The target is a glyoxalase family protein from an unclassified Carnobacterium, possibly a single domain of it. The site that the binder, a 118-residue nanobody, occupies is formed by strands, a short loop and a neighbouring helix.

Target sequence: MKNTINIGLYVENVEENASFWKQYLKAKEIERIELGNFVAITLEVSPYCHFQLLDIDFIREQSPEVADNKPSILIHTPIFAEIHDQLEKDHYYTGEYVYQGDFRTFNFKDNAGDYYAVREMN

Starting nanobody: QLQLVESGGGLVQAGGSLRLSCTASGSALIMGWFRQGPGKEREFVASIEVKSGKTYYADSVKGRFTISRDNAKNTLYLQMNSLKSEDTAVYYCAAFTISPSSGNTLHWGKGTRVTVSS

On the target, the strands supply Glu31, Ile33, Glu34, Leu35, Phe38, Gln52 and Leu54, the loop supplies Gly36 and Asn37, and the helix supplies Phe58, Ile59, Glu61 and Gln62. Numbering runs sequentially along each chain and follows no antibody scheme. All structures here are computed, so every effect on binding is a prediction and not a measurement.

In the starting design, binder Asn104 makes two hydrogen bonds to target Gln52, one through its backbone. Is the p.Asn104Leu mutant predicted to bind at least as well? No, it falls short. The mutant cannot be placed reliably on the target, so its contacts are unknown. Leucine has no side-chain amide to offer Gln52, which may account for the decline.

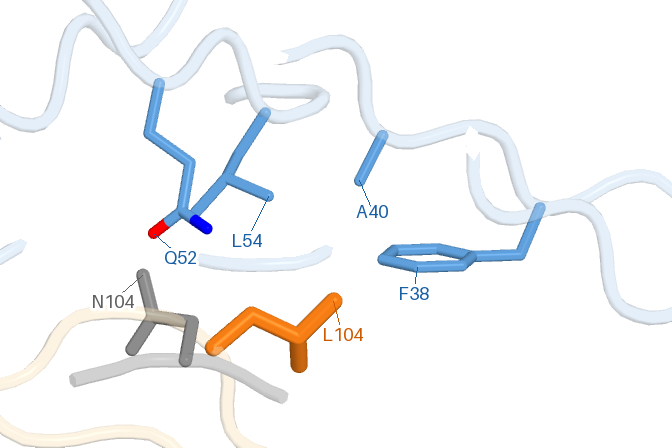
The p.Asn104Leu substitution, with the old side chain in gray, the new one in orange, and target Phe38, Ala40, Gln52 and Leu54 in blue. Each close-up shows one of several predicted models, with close polar atoms joined by dashes; the text counts only contacts that most of the models share.

Binder Ala28 has no consistent contact with the target. Is complex formation predicted to be favoured or disfavoured by p.Ala28Thr? Neither; it is essentially unaffected. Threonine also fails to engage the target, so its added hydroxyl and methyl groups probably have nothing to act on. The starting design remains the running best.

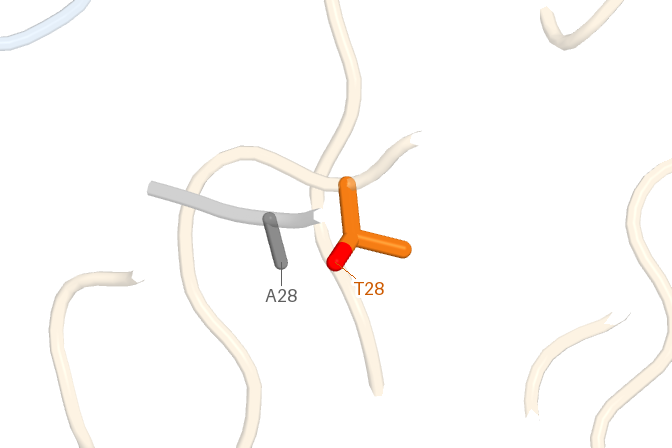
The p.Ala28Thr substitution, with no target residue near enough to be drawn.

Binder Phe96 rests against a hydrophobic patch made of target Ile33, Phe38, Ala40 and Leu54. Is predicted binding lower or higher after p.Phe96Tyr? Neither; it is about the same. Tyrosine covers the same residues, although binder Ser47 loses its hydrogen bond to the backbone of target Leu35. The shared aromatic ring seems to do the work, and phenylalanine stays.

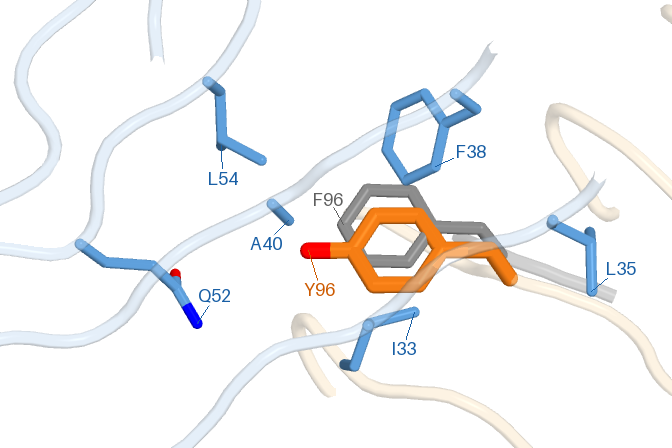
The p.Phe96Tyr substitution among target Ile33, Leu35, Phe38, Ala40, Gln52 and Leu54.

Binder Leu106 lies against target Ile33 and Leu35. If the bar is the predicted binding of the running best, does p.Leu106Lys clear it? No, it falls below. No dependable binding arrangement emerges for this mutant. A plausible reason is that a charged amine is costly to bury beside two hydrocarbon side chains, which cannot replace the water it gives up.

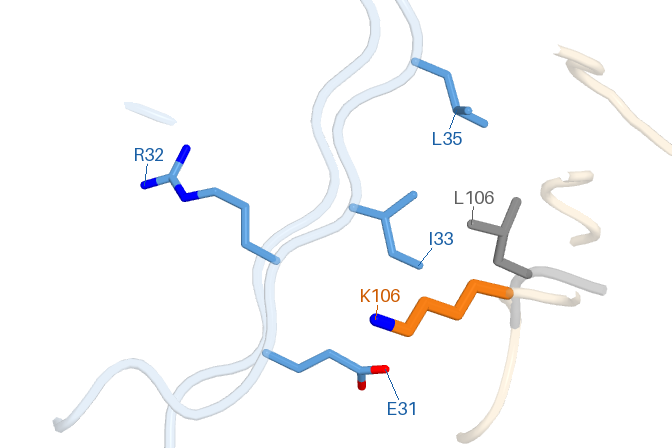
The p.Leu106Lys substitution beside target Glu31, Arg32, Ile33 and Leu35.

Binder Ser27 makes no lasting contact with the target. Does p.Ser27Thr favour or disfavour the modelled complex? It does neither to any clear degree. Threonine finds no regular partner either, and exchanging similar side chains outside the contact surface would be expected to matter little. The substitution is not kept.

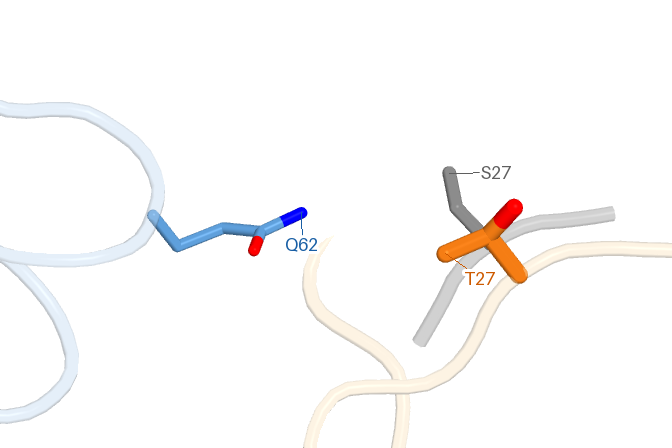
The p.Ser27Thr substitution near target Gln62.

Binder Ser102 also lacks a stable partner on the target. Is computed binding lower or higher after p.Ser102Leu? Higher, and this mutant becomes the running best. Leucine makes no persistent contact of its own, and the hydrogen bond from binder Ser47 to the backbone of target Leu35 disappears. The contacts do not explain the gain.

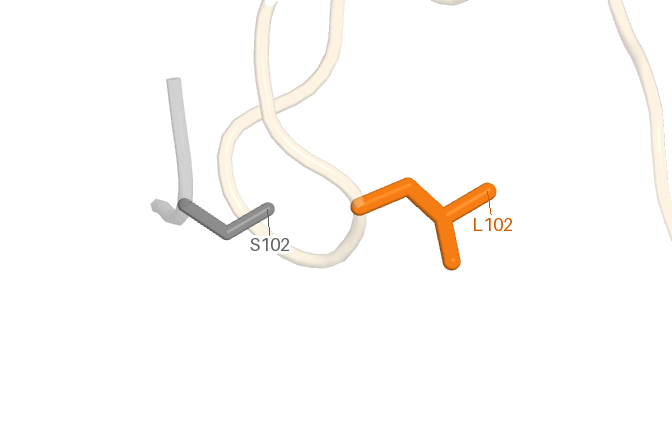
The p.Ser102Leu substitution, with the old binder laid onto the new pose and no target residue close enough to be drawn.

With Leu102 in place, binder Asn104 leans on target Gln52 and bonds to it through both backbone and side chain. Does p.Asn104Leu at least match the running best in predicted binding? No, it falls far short. Leucine touches target Gln52 and Leu54, but both hydrogen bonds are gone. Nonpolar contact appears to be a poor replacement for this polar pairing.

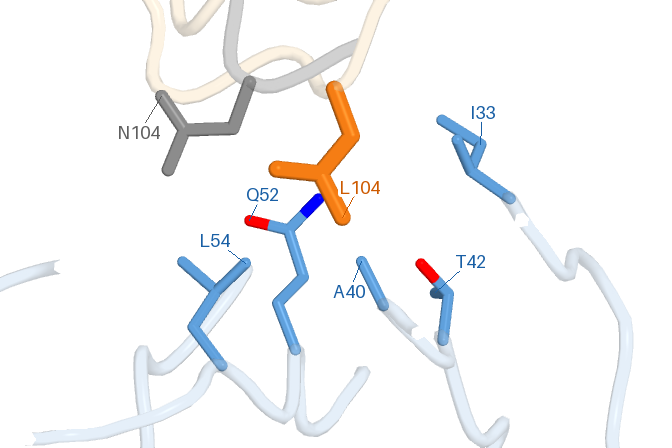
The p.Asn104Leu substitution with target Ile33, Ala40, Thr42, Gln52 and Leu54.

Binder Ile98 only grazes target Leu54, Phe58 and Ile59 in the running best. Is association expected to be favoured or disfavoured by p.Ile98Leu? Neither; it changes little. Leucine brushes target Leu54, Ile59 and Ser63, while binder Lys51 loses a hydrogen bond to the backbone of target Glu61. So loose a fit probably cannot distinguish the two isomers, and isoleucine stays.

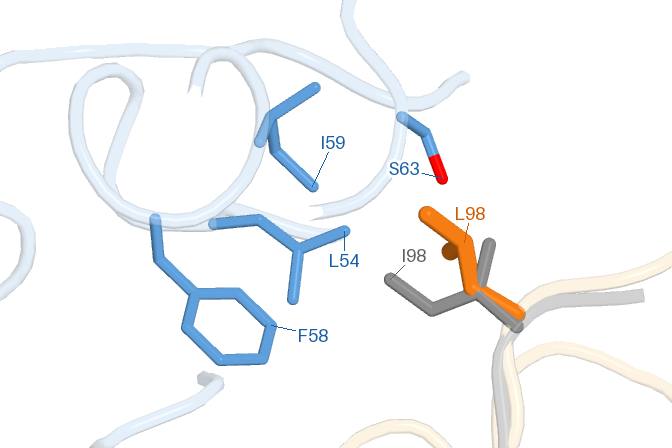
The p.Ile98Leu substitution with target Leu54, Phe58, Ile59 and Ser63.

The substitution p.Asn104Ser puts a shorter polar residue in place of the binder asparagine that touches target Gln52 and bonds to it. Is predicted binding lower or higher afterwards? Lower. Serine keeps the backbone hydrogen bond but loses the side-chain bond and the packing, and closer contact between binder Ile98 and target Leu54 does not compensate. Polarity alone seems insufficient without the reach and geometry of the amide.

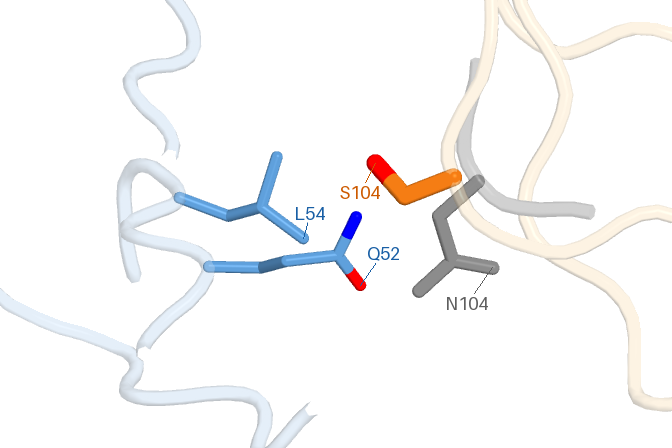
The p.Asn104Ser substitution beside target Gln52 and Leu54.

In the running best, binder Phe96 sits against target Ile33, Leu35 and Phe38. Is the p.Phe96Leu mutant expected to bind at least as tightly? No, it misses that bar. Leucine retains only Phe38. Binder Ile98 gains contact with target Phe58, but binder Asn104 loses both bonds to Gln52 and binder Leu106 leaves Leu35. The smaller side chain probably underfills the patch and unsettles its neighbours.

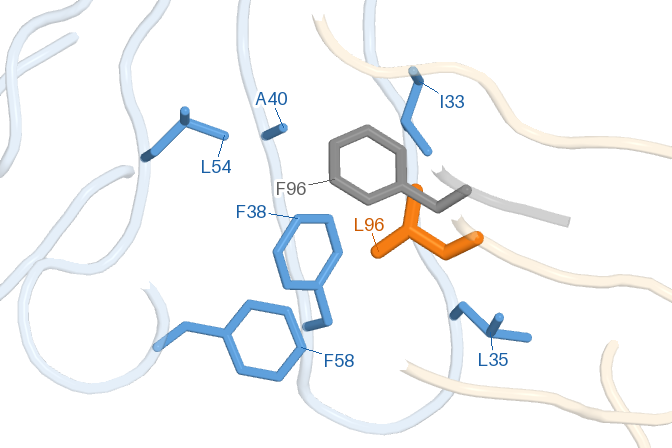
The p.Phe96Leu substitution among target Ile33, Leu35, Phe38, Ala40, Leu54 and Phe58.

Binder Glu49 lies close to target Glu61, which is also negatively charged. Is the predicted complex favoured or disfavoured by p.Glu49Tyr? Favoured, and the substitution joins Leu102 in the running best. Tyrosine hydrogen-bonds to target Asn37 and rests against Phe58. Elsewhere on the binder, Lys51 meets target Glu61, Phe96 reaches target Phe58, and Tyr56 trades contact with target Gly36 for a hydrogen bond to Asn37. Relief of charge repulsion and the new contacts probably both contribute, though this mutant cannot separate them.

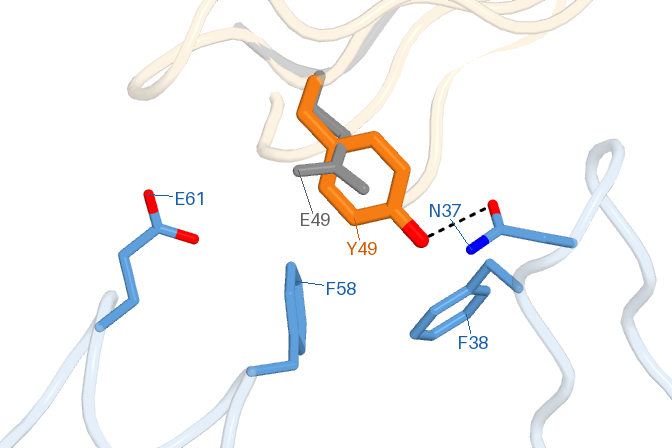
The p.Glu49Tyr substitution with target Asn37, Phe38, Phe58 and Glu61.

Binder Phe96 now spans target Ile33, Phe38, Leu54 and Phe58. With Tyr49 present, is modelled binding lower or higher after p.Phe96Leu? Lower. Leucine holds only Phe38, and the hydrogen bonds from binder Tyr56 to target Asn37 and from binder Asn104 to target Gln52 are lost. This suggests that the broad ring helps seat the nanobody so that its polar groups line up.

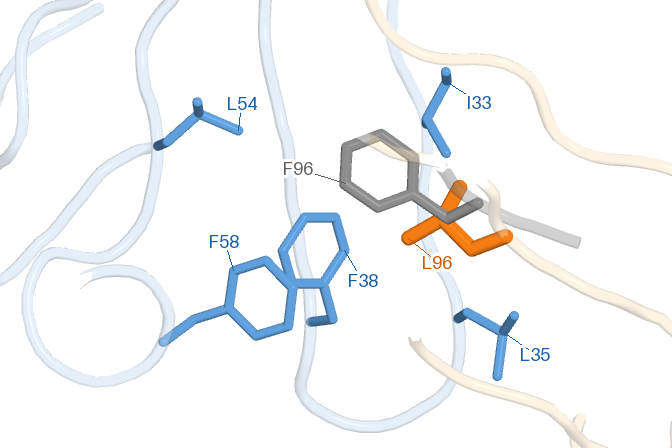
The p.Phe96Leu substitution with target Ile33, Leu35, Phe38, Leu54 and Phe58.

Binder Asn104 still makes its two hydrogen bonds to target Gln52 in the running best. Can p.Asn104Leu equal or exceed that design's predicted binding? No, it comes up short. Leucine settles against target Ala40, Gln52 and Leu54 but forms neither bond. Even with hydrophobic neighbours within reach, this position apparently gains more from hydrogen bonding.

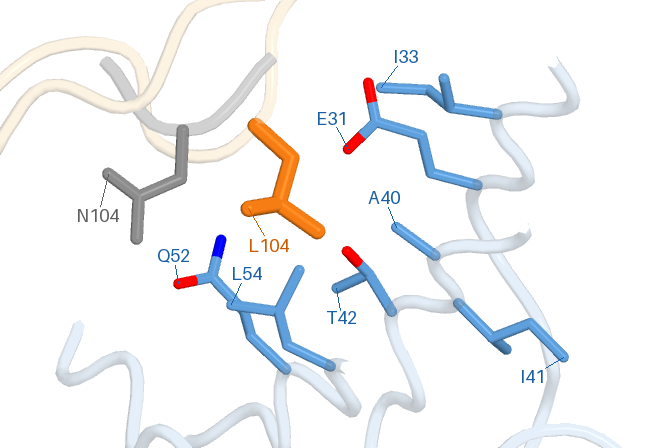
The p.Asn104Leu substitution amid target residues including Ile33, Ala40, Gln52 and Leu54.

Binder Gly103 lies between Leu102 and Asn104 and has no regular contact with the target. Is computed complex formation favoured or disfavoured by p.Gly103Gln? Disfavoured. Glutamine just skims target Gln52, while binder Asn104 loses both bonds to that residue and binder Tyr49 loses its bond to target Asn37. Glycine may permit a backbone shape, or simply leave room, that Asn104 needs to reach its partner.

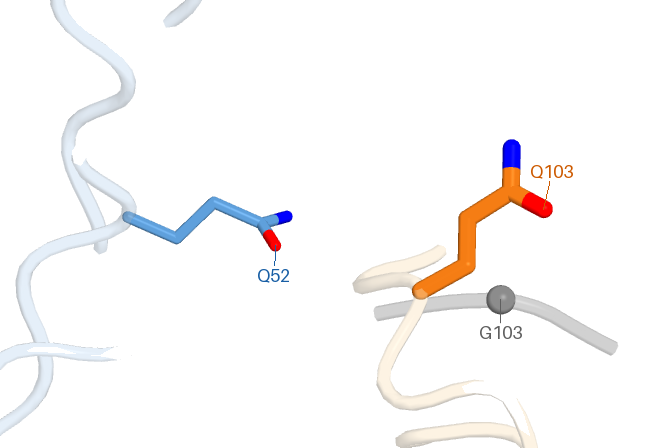
The p.Gly103Gln substitution near target Gln52.

Binder Leu29 presses against Phe58 and Gln62 on the target helix. Is predicted binding lower or higher after p.Leu29Ala? Higher, so the running best now carries Ala29 along with Tyr49 and Leu102. Alanine touches the same two residues. In addition, binder Lys51 gains a hydrogen bond to the backbone of target Gln62, and binder Ile98 comes against target Phe58. The smaller side chain may let the surrounding binder residues fit the helix more snugly.

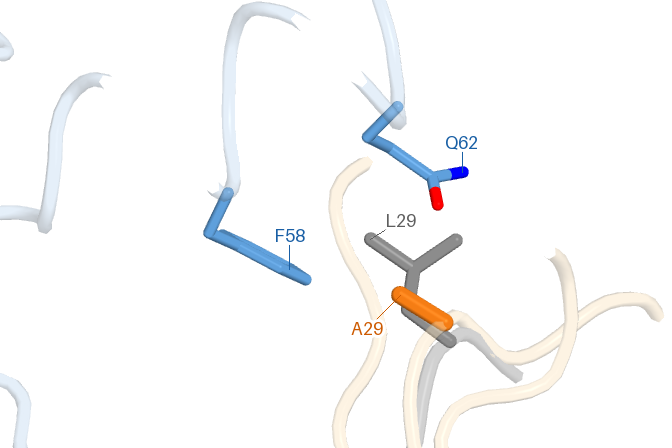
The p.Leu29Ala substitution beside target Phe58 and Gln62.

With Ala29 in place, binder Phe96 still covers target Ile33, Phe38, Leu54 and Phe58. Does p.Phe96Leu meet the standard of predicted binding set by this running best? No, it misses by a wide margin. Only the contact with Phe38 survives at this position, and binder Asn104 loses both bonds to target Gln52. The same losses in three backgrounds suggest that the ring supports that pairing as well as covering the patch.

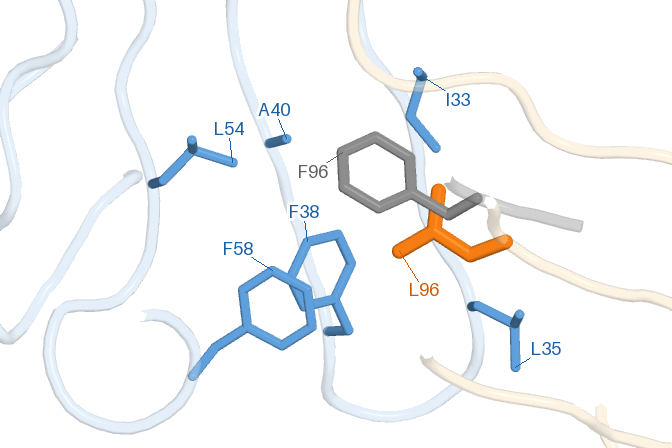
The p.Phe96Leu substitution surrounded by target Ile33, Leu35, Phe38, Ala40, Leu54 and Phe58.

The best design overall is p.Leu29Ala/p.Glu49Tyr/p.Ser102Leu. It is predicted to bind far better than the starting nanobody, and its interface is modelled with confidence.

Final sequence: QLQLVESGGGLVQAGGSLRLSCTASGSAAIMGWFRQGPGKEREFVASIYVKSGKTYYADSVKGRFTISRDNAKNTLYLQMNSLKSEDTAVYYCAAFTISPSLGNTLHWGKGTRVTVSS

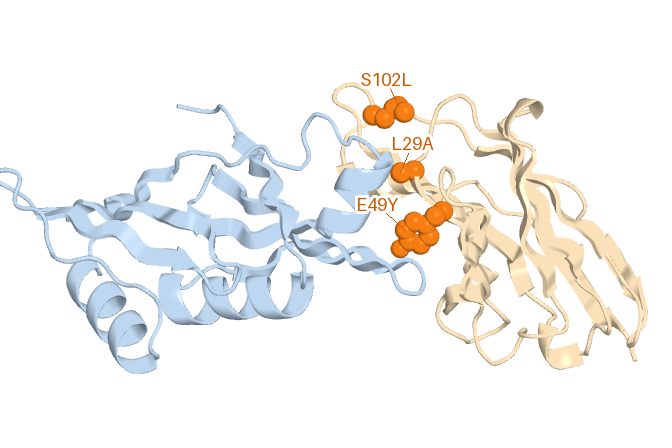
The whole final complex, with the target in pale blue, the binder in pale orange and the side chains that differ from the start as orange spheres.

Against this target, the predictions favour a binder that covers the hydrophobic surface and hydrogen-bonds to the polar residues around it. Binder position 96 calls for an aromatic ring over target Ile33, Phe38, Leu54 and Phe58, with tyrosine doing about as well as phenylalanine in the starting design. Position 104 does best with asparagine, paired with target Gln52 and preceded by glycine. Binder Leu106 adds nonpolar contact with target Ile33, while binder Ile30, Phe34 and Phe44, none of them varied here, surround target Leu35.

Toward the target's loop and helix, the predictions prefer tyrosine at binder position 49, where it joins Tyr56 in bonding to target Asn37, and a small alanine at 29, which accompanies a bond from binder Lys51 to target Gln62. Leucine is favoured at 102 for no evident structural reason, and conservative exchanges at 27, 28 and 98 make little difference. The binder choices that the predictions discourage are leucine at 96, leucine or serine at 104, glutamine at 103, lysine at 106, and an acidic side chain at 49 facing target Glu61.